# Designing a minibinder against a BolA-like protein

An arginine reaches out from a strand of the target, a BolA-like protein from leotiomyceta, and meets an aspartate and a threonine of an 83-residue minibinder. Beside it, the two proteins pair strands through backbone hydrogen bonds, while the target's helices flank the junction. All structures and binding effects here are computed, and none has been tested experimentally.

Target sequence: MWKQETFYIQKSHENADHHKPDYLNDAESAIWDKLVTAFSPTELMVQDISGGCGSMYGIEIASEKFRGAGMLKQQRMVNAVLSGEMKSWHGVQLRTRTPE

Starting binder: MLILIDLDGTAYIFPRDKERAAEAYVGKTVTFYADDQEPVRGRLLSFEVDEARRRGRARFRNDAGEVVAEFDLDDLVTLELVR

A model of the two together, with the target as the first chain:
Amino acid sequence: MWKQETFYIQKSHENADHHKPDYLNDAESAIWDKLVTAFSPTELMVQDISGGCGSMYGIEIASEKFRGAGMLKQQRMVNAVLSGEMKSWHGVQLRTRTPE
Amino acid sequence: MLILIDLDGTAYIFPRDKERAAEAYVGKTVTFYADDQEPVRGRLLSFEVDEARRRGRARFRNDAGEVVAEFDLDDLVTLELVR
């Protein structure tokens, strides 16, 4: 569903066709911005999965900056960027990948 | 934080309520990771938190018997599910 209606924004590219999704709420938008700034991802999805309560988030992120890092290090890199926010959350569902 | 990793590689990250979260993996074979410790692989028997001392304790069973891993609650620890 997300890939049919939404383009990801990649700040490292000069491509006008890629956009930050319109449907992000304020909290999702703040998380999106932080992850784009930190990882320049080729793919990114951010979604409040707590029904709008702001307590649980699903994140999928692909970034060249993950290349060569094992899964645990990739998780640590994301946790470091979002550590302040995560402390106030109930939980996070996170998938990290290196682009093909 | 406690990270639970499922067989498909999805991570579930819990800043709080770690004992409750870890119950999903009790009785299952996992690999335990913590900073500056060797990984421990075995069947998870229990996962306990002492908030007053800021210490955690996980118990495992493997072919050598029972193994205990202790850790600081301020550290990142991971339980990765194994087939």

Every mutation is in the binder. Each mutant is made from and compared with the baseline, the best design so far.

## F14L and T78K

Binder F14 grazes target H90, and T78 rests on target L72. Do F14L and T78K sacrifice binding strength? Yes, the predicted loss is large, and no reliable bound arrangement emerges. A charged lysine may suit the leucine surface poorly, but losing the aromatic ring could also matter.

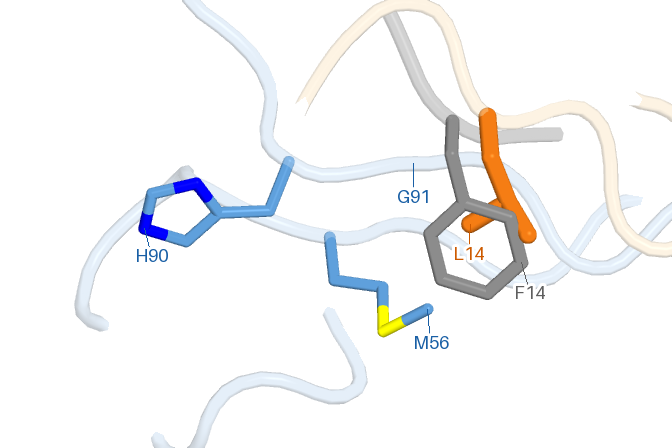
F14L near target M56, H90 and G91, with the old side chain gray, the new one orange and target residues blue. The close-ups each come from a single predicted structure, whose polar contacts are dashed; a bond that most other predictions lack is treated as absent in the text.

## T10Q and Y33V

Binder T10 lies against target Q93 and R95, hydrogen-bonding to the latter, while Y33 covers target L72. Which way do T10Q and Y33V shift affinity? Sharply downward, in the prediction. The mutant cannot be placed confidently. Glutamine may be too long for threonine's hydrogen bond, or valine too short to reach the leucine.

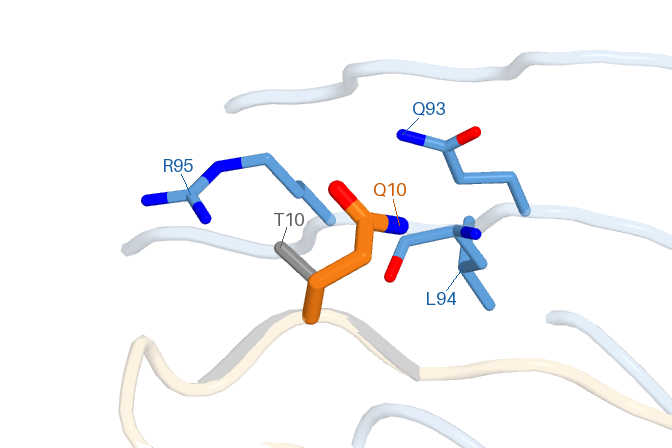
T10Q overlaid on the baseline pose, beside target Q93, L94 and R95.

## D17H and L76Y

Binder D17 brushes target H90, and L76 leans on target R76. Do D17H and L76Y compromise binding? No, the mutant is predicted to roughly match the baseline, which stays. H17 makes no lasting contact, and Y76 settles on target N79, perhaps trading one surface for an equivalent one.

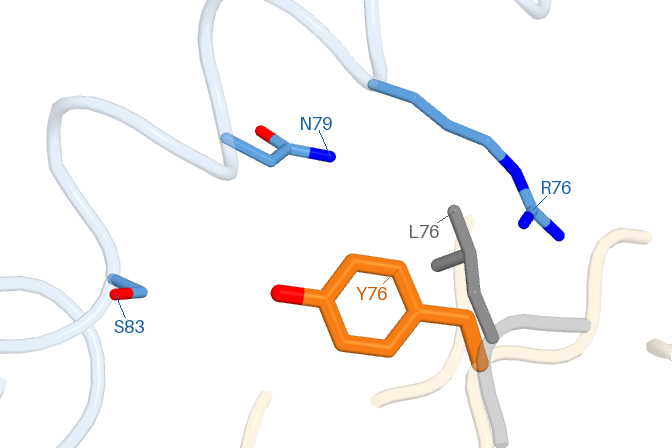
L76Y with target R76, N79 and S83.

## M1E and Y33R

Binder M1 nestles against target N79 and M86, and Y33 against target L72. Would the M1E and Y33R mutant bind better or worse? Worse, according to the model. E1 only skims N79, and R33 finds no stable partner. Both mutations put charges where side chains covered nonpolar surface, which probably explains the loss.

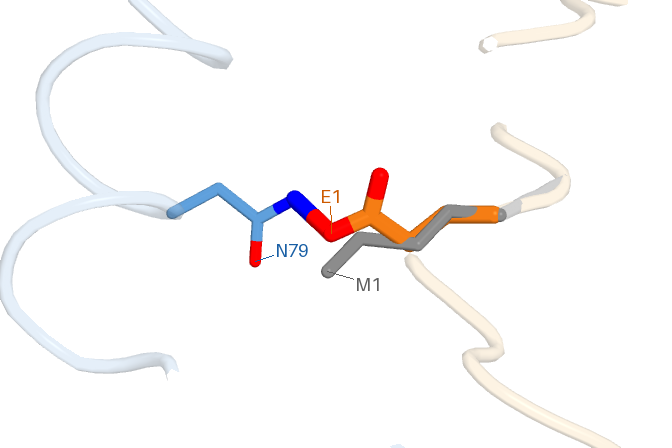
M1E near target N79, with the old binder overlaid on the new pose.

## G9L

Binder G9, in the pairing strand, just touches target M71. Does G9L cost binding strength? Yes, heavily in the prediction, leaving no trustworthy pose. Leucine looks like a natural partner for methionine, but its branched shape may fit poorly here.

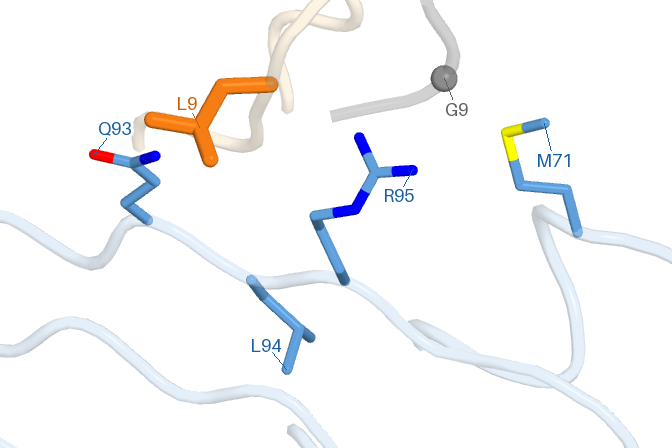
G9L overlaid on the baseline pose, among target M71, Q93, L94 and R95.

## P15D and D35R

Binder P15 lightly touches target M86, K87 and W89 through G91, while D35 forms a salt bridge with target R76. Where do P15D and D35R send affinity? Predicted affinity falls steeply, and the placement becomes uncertain. Arginine could repel R76, and aspartate lacks the ring that constrains the proline's loop; either could be responsible.

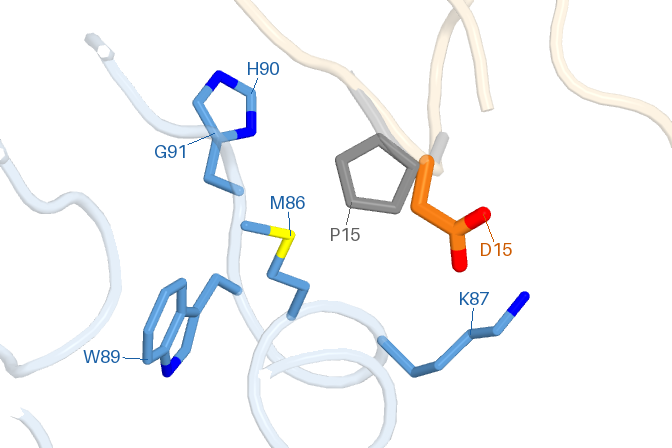
P15D overlaid on the baseline pose, near target M86, K87, W89, H90 and G91.

## M1L and D35W

Binder M1 contacts target N79 and M86, and D35 pairs with target R76. Do M1L and D35W compromise binding? Yes, modeled binding weakens. L1 keeps N79 but loses M86, and W35 lies against R76 with no salt bridge. Staying hydrophobic may not be enough at position 1, though the lost charge pair is another explanation.

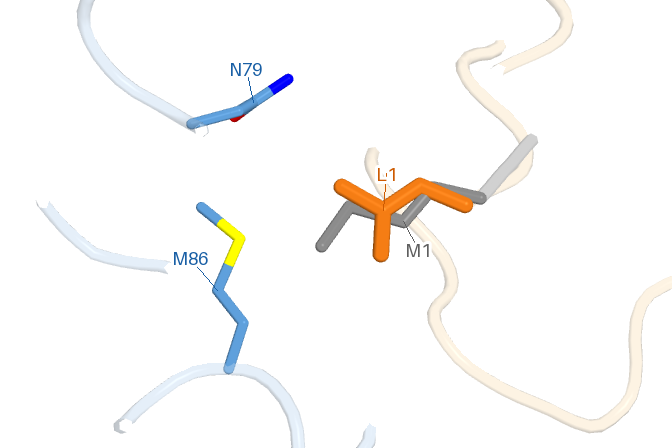
M1L beside target N79 and M86.

## I13T and P15Y

Binder I13 sits among target M86, V92 and L94 and shares a backbone hydrogen bond with V92; P15 skims the neighboring target loop. Would I13T with P15Y bind better or worse? The prediction is worse.

T13 keeps only the backbone bond. Y15 hydrogen-bonds to target N79, contacts N79, M86, G91 and V92, and pairs its backbone with H90. Binder F14 gains target M56 and H90, while Y33 leaves target L72. The additions apparently fail to repay the lost hydrophobic packing.

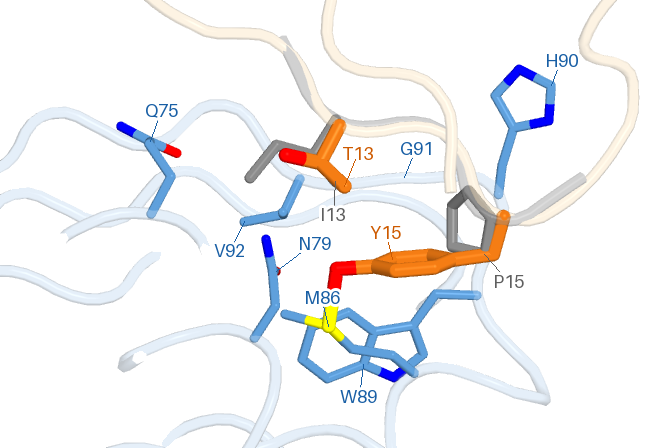
I13T and P15Y near target N79, M86, H90 and V92, with the old binder overlaid on the new pose.

## I3V

Binder I3, in the first strand, grazes target Q75 and N79. Does I3V sacrifice strength? No, predicted strength improves, and this mutant becomes the baseline. V3 touches the same residues just as lightly, so contacts do not explain the gain. Valine keeps the branching that strands favor, and its smaller size may ease the fit.

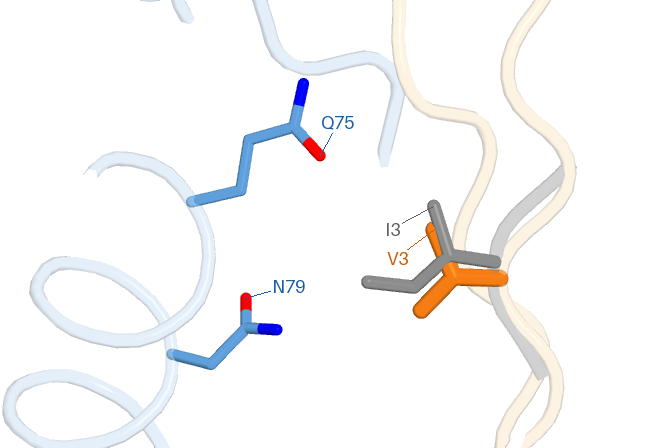
I3V beside target Q75 and N79.

## M1N and I13L

Binder M1 now rests on target M86, and I13 on target M86, V92 and L94. Which way do M1N and I13L move affinity? Far downward, by the prediction.

N1 hydrogen-bonds to target N79 but gives up M86. L13 keeps the backbone bond and contacts N79, M86 and L94, losing its packing on V92, while binder L76 gains target R76. The new polar bond seems a poor substitute for the original nonpolar fit.

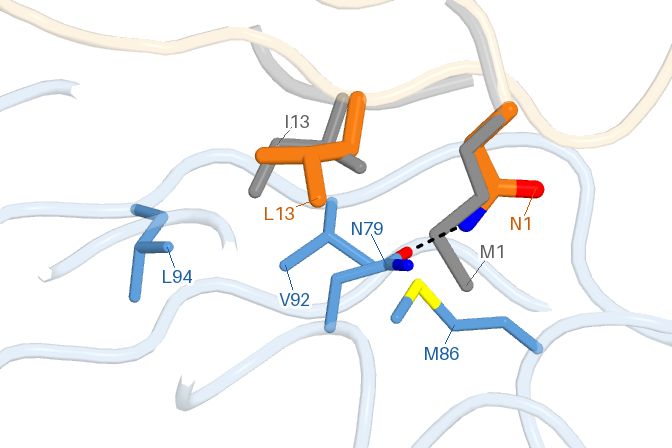
I13L and M1N among target N79, M86, V92 and L94, with the old binder overlaid on the new pose.

## P15I

Binder P15 brushes target M86, W89, H90 and G91. Does P15I compromise binding? Yes, severely in the model. Yet I15 presses against all of these and forms a backbone bond with H90, which binder R16 now contacts too. More contact need not be better: proline's ring may hold the loop in a shape that suits the target.

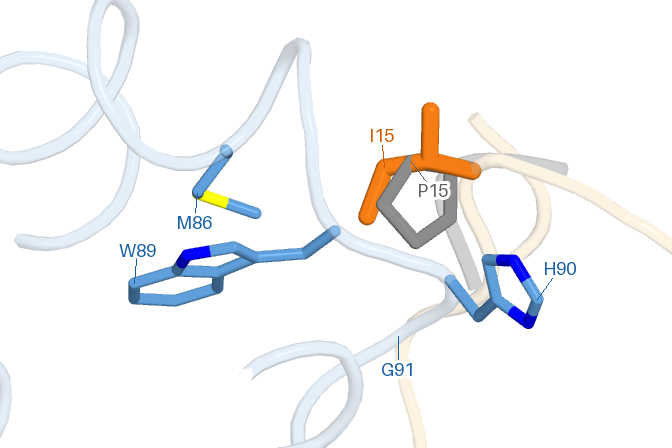
P15I against target M86, W89, H90 and G91, with the old binder overlaid on the new pose.

## A11H and D17R

Binder A11 touches target Q75 and pairs its backbone with L94, while D17 grazes target H90. Would A11H with D17R bind better or worse? Much worse is the prediction, with no dependable pose. Histidine may crowd the strand junction, although the charge reversal at 17 cannot be excluded.

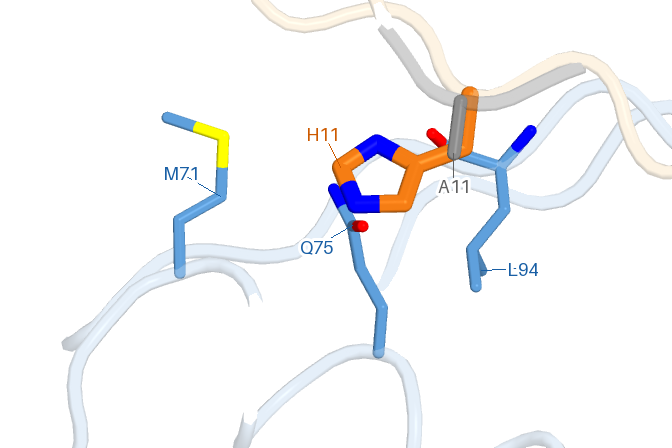
A11H overlaid on the baseline pose, near target M71, Q75 and L94.

## V3S and I13L

Binder V3 skims target Q75 and N79, and I13 contacts target M86, V92 and L94. Do V3S and I13L sacrifice strength? No, predicted strength is about preserved, and the baseline stays.

S3 hydrogen-bonds to Q75, while L13 keeps L94 and the backbone bond to V92. Binder I5 and L76 gain target M71 and R76 respectively, but D8 loses its salt bridge to target R95. Since I13L is tolerated here, M1N looks the likelier cause of the earlier drop, unless serine compensates.

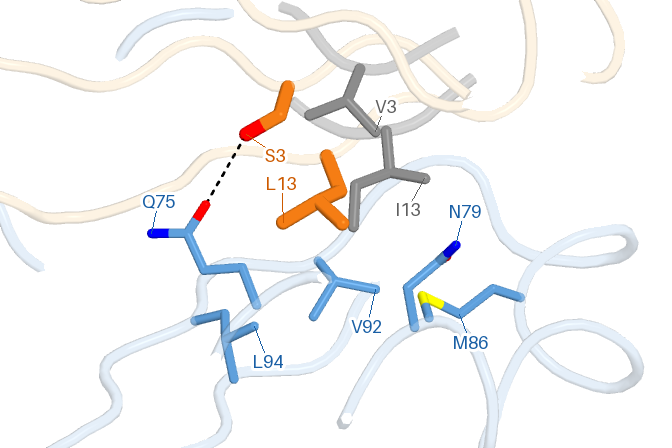
I13L and V3S with target Q75, N79, M86, V92 and L94.

## T29N and A34V

Neither binder T29 nor A34, both in the third strand, steadily contacts the target. Where do T29N and A34V take affinity? Upward, in the prediction, and both enter the baseline. N29 remains out of contact, V34 just reaches target R76, and binder L76 settles against that arginine. These small changes explain little; valine might steady the binder's sheet.

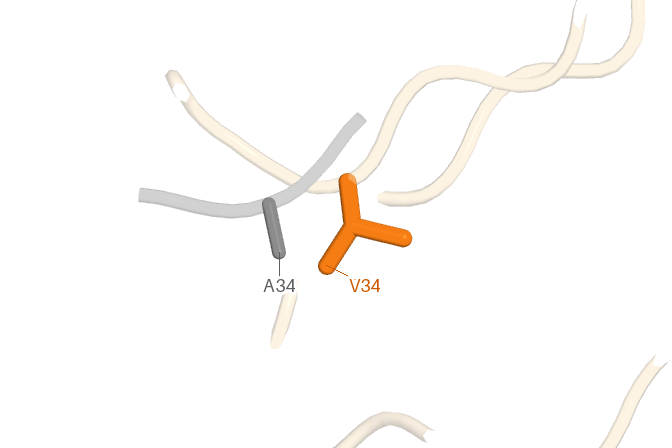
A34V, with no target residue close enough to be drawn.

## L76D and E80V

Binder L76 leans on target R76, while E80 has no regular partner on the target. Do L76D and E80V compromise binding? No, they bring a large predicted improvement, and both are carried forward.

D76 only brushes R76, and V80 stays clear of the target. A negative charge near the arginine may help even without a salt bridge, and valine may stabilize its strand. The contacts cannot settle which matters.

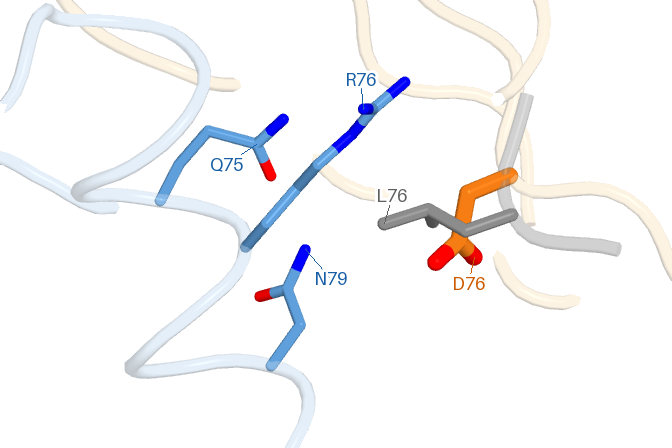
L76D near target Q75, R76 and N79.

## L4Q and A24V

In this baseline, binder L4 and A24 both lie against target W2. Would L4Q with A24V bind better or worse? Worse, as modeled. Binder Q4 hydrogen-bonds to target K3, V24 grazes it, and F14 also picks it up. Neither new residue holds W2, suggesting that the tryptophan prefers the original nonpolar pocket.

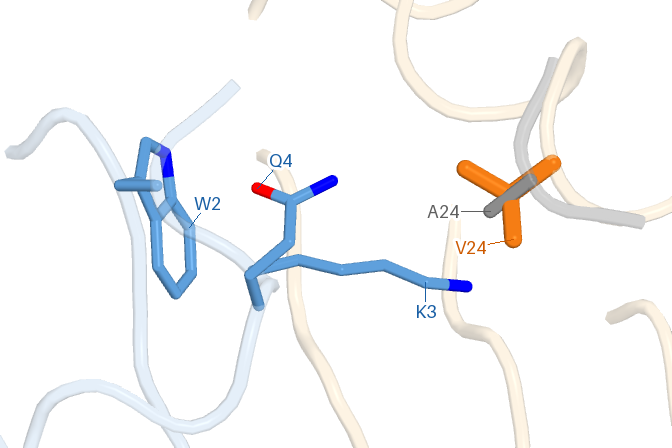
A24V near target W2, K3 and Q4.

## G9Q

Binder G9 lightly touches target M71 and L94. Does G9Q sacrifice strength? No, predicted strength holds about level, and the baseline keeps glycine. Q9 lies along M71, so a side chain can fit here. Glutamine may bend where leucine could not, although the two were tried on different baselines.

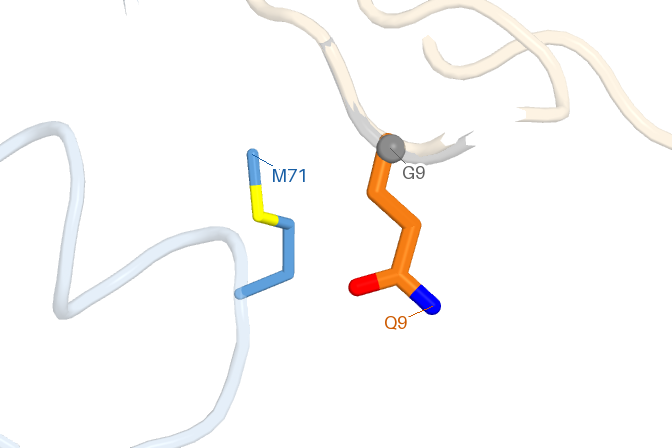
G9Q beside target M71.

## L4F and R16L

Binder L4 contacts target W2, and R16 hydrogen-bonds to the backbone of target K87 and W89. Which way do L4F and R16L shift affinity? Downward, the model predicts.

F4 makes no lasting contact, and L16 rests on target H90, unable to donate arginine's side-chain hydrogen bonds. Binder T78 gains a hydrogen bond to target Q75, apparently too little to offset these losses.

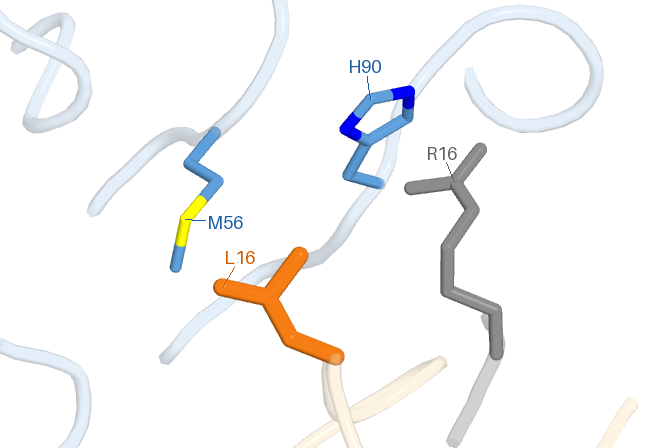
R16L near target M56 and H90, with the old binder overlaid on the new pose.

## M1Q and P15K

Binder M1 and P15 both rest on target M86. Do M1Q and P15K compromise binding? Yes, the predicted loss is large.

Q1 merely grazes target N79 and M86. K15 contacts M86, W89 and H90 and bonds to H90's backbone, and binder D76 gains a salt bridge with target R76. However, R16 loses its bonds to target K87 and W89, which fits the idea that proline positions this loop.

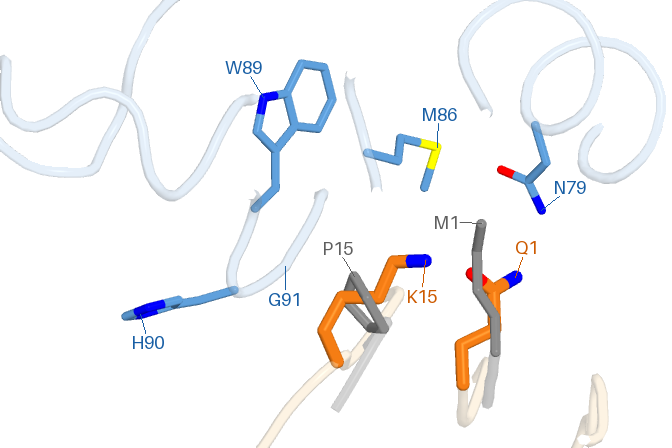
P15K and M1Q near target N79, M86, W89, H90 and G91.

## The best design

The best design carries I3V, T29N, A34V, L76D and E80V. It is predicted to bind far better than the start, with a confidently modeled interface.

Final binder: MLVLIDLDGTAYIFPRDKERAAEAYVGKNVTFYVDDQEPVRGRLLSFEVDEARRRGRARFRNDAGEVVAEFDLDDDVTLVLVR

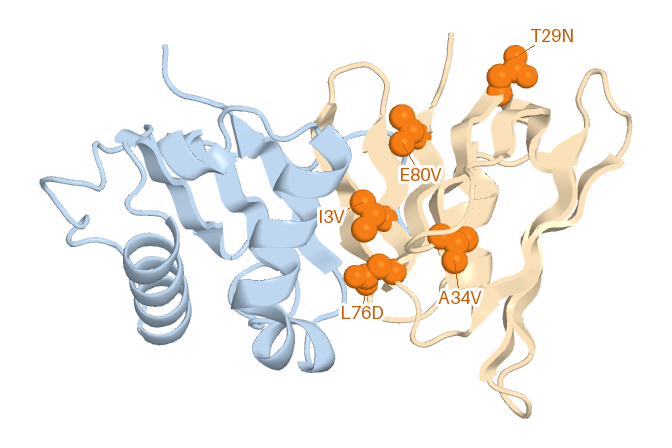
The final complex, with the target pale blue, the binder pale orange and side chains that differ from the start as orange spheres.

## What this target wants

The predictions favor preserving the strand pairing of binder A11 and I13 with target L94 and V92, with a small residue at 11 and a branched hydrophobic one at 13. They favor nonpolar cover for target M86 from binder M1 and P15, for M71 from I5, for L72 from Y33 and T78, and for W2 from L4, Y12, F14 and A24. Binder D8 and T10 supply a charge and a hydrogen bond to target R95, while R16 bonds to the target's loop backbone.

Around this core, the predictions favor valine at binder position 3 and the pairs N29 with V34 and D76 with V80. They disfavor leucine at 9, replacing M1, P15 or D35, and putting charges against the target's nonpolar patches. Most of these lessons rest on paired mutations, so individual credit remains uncertain.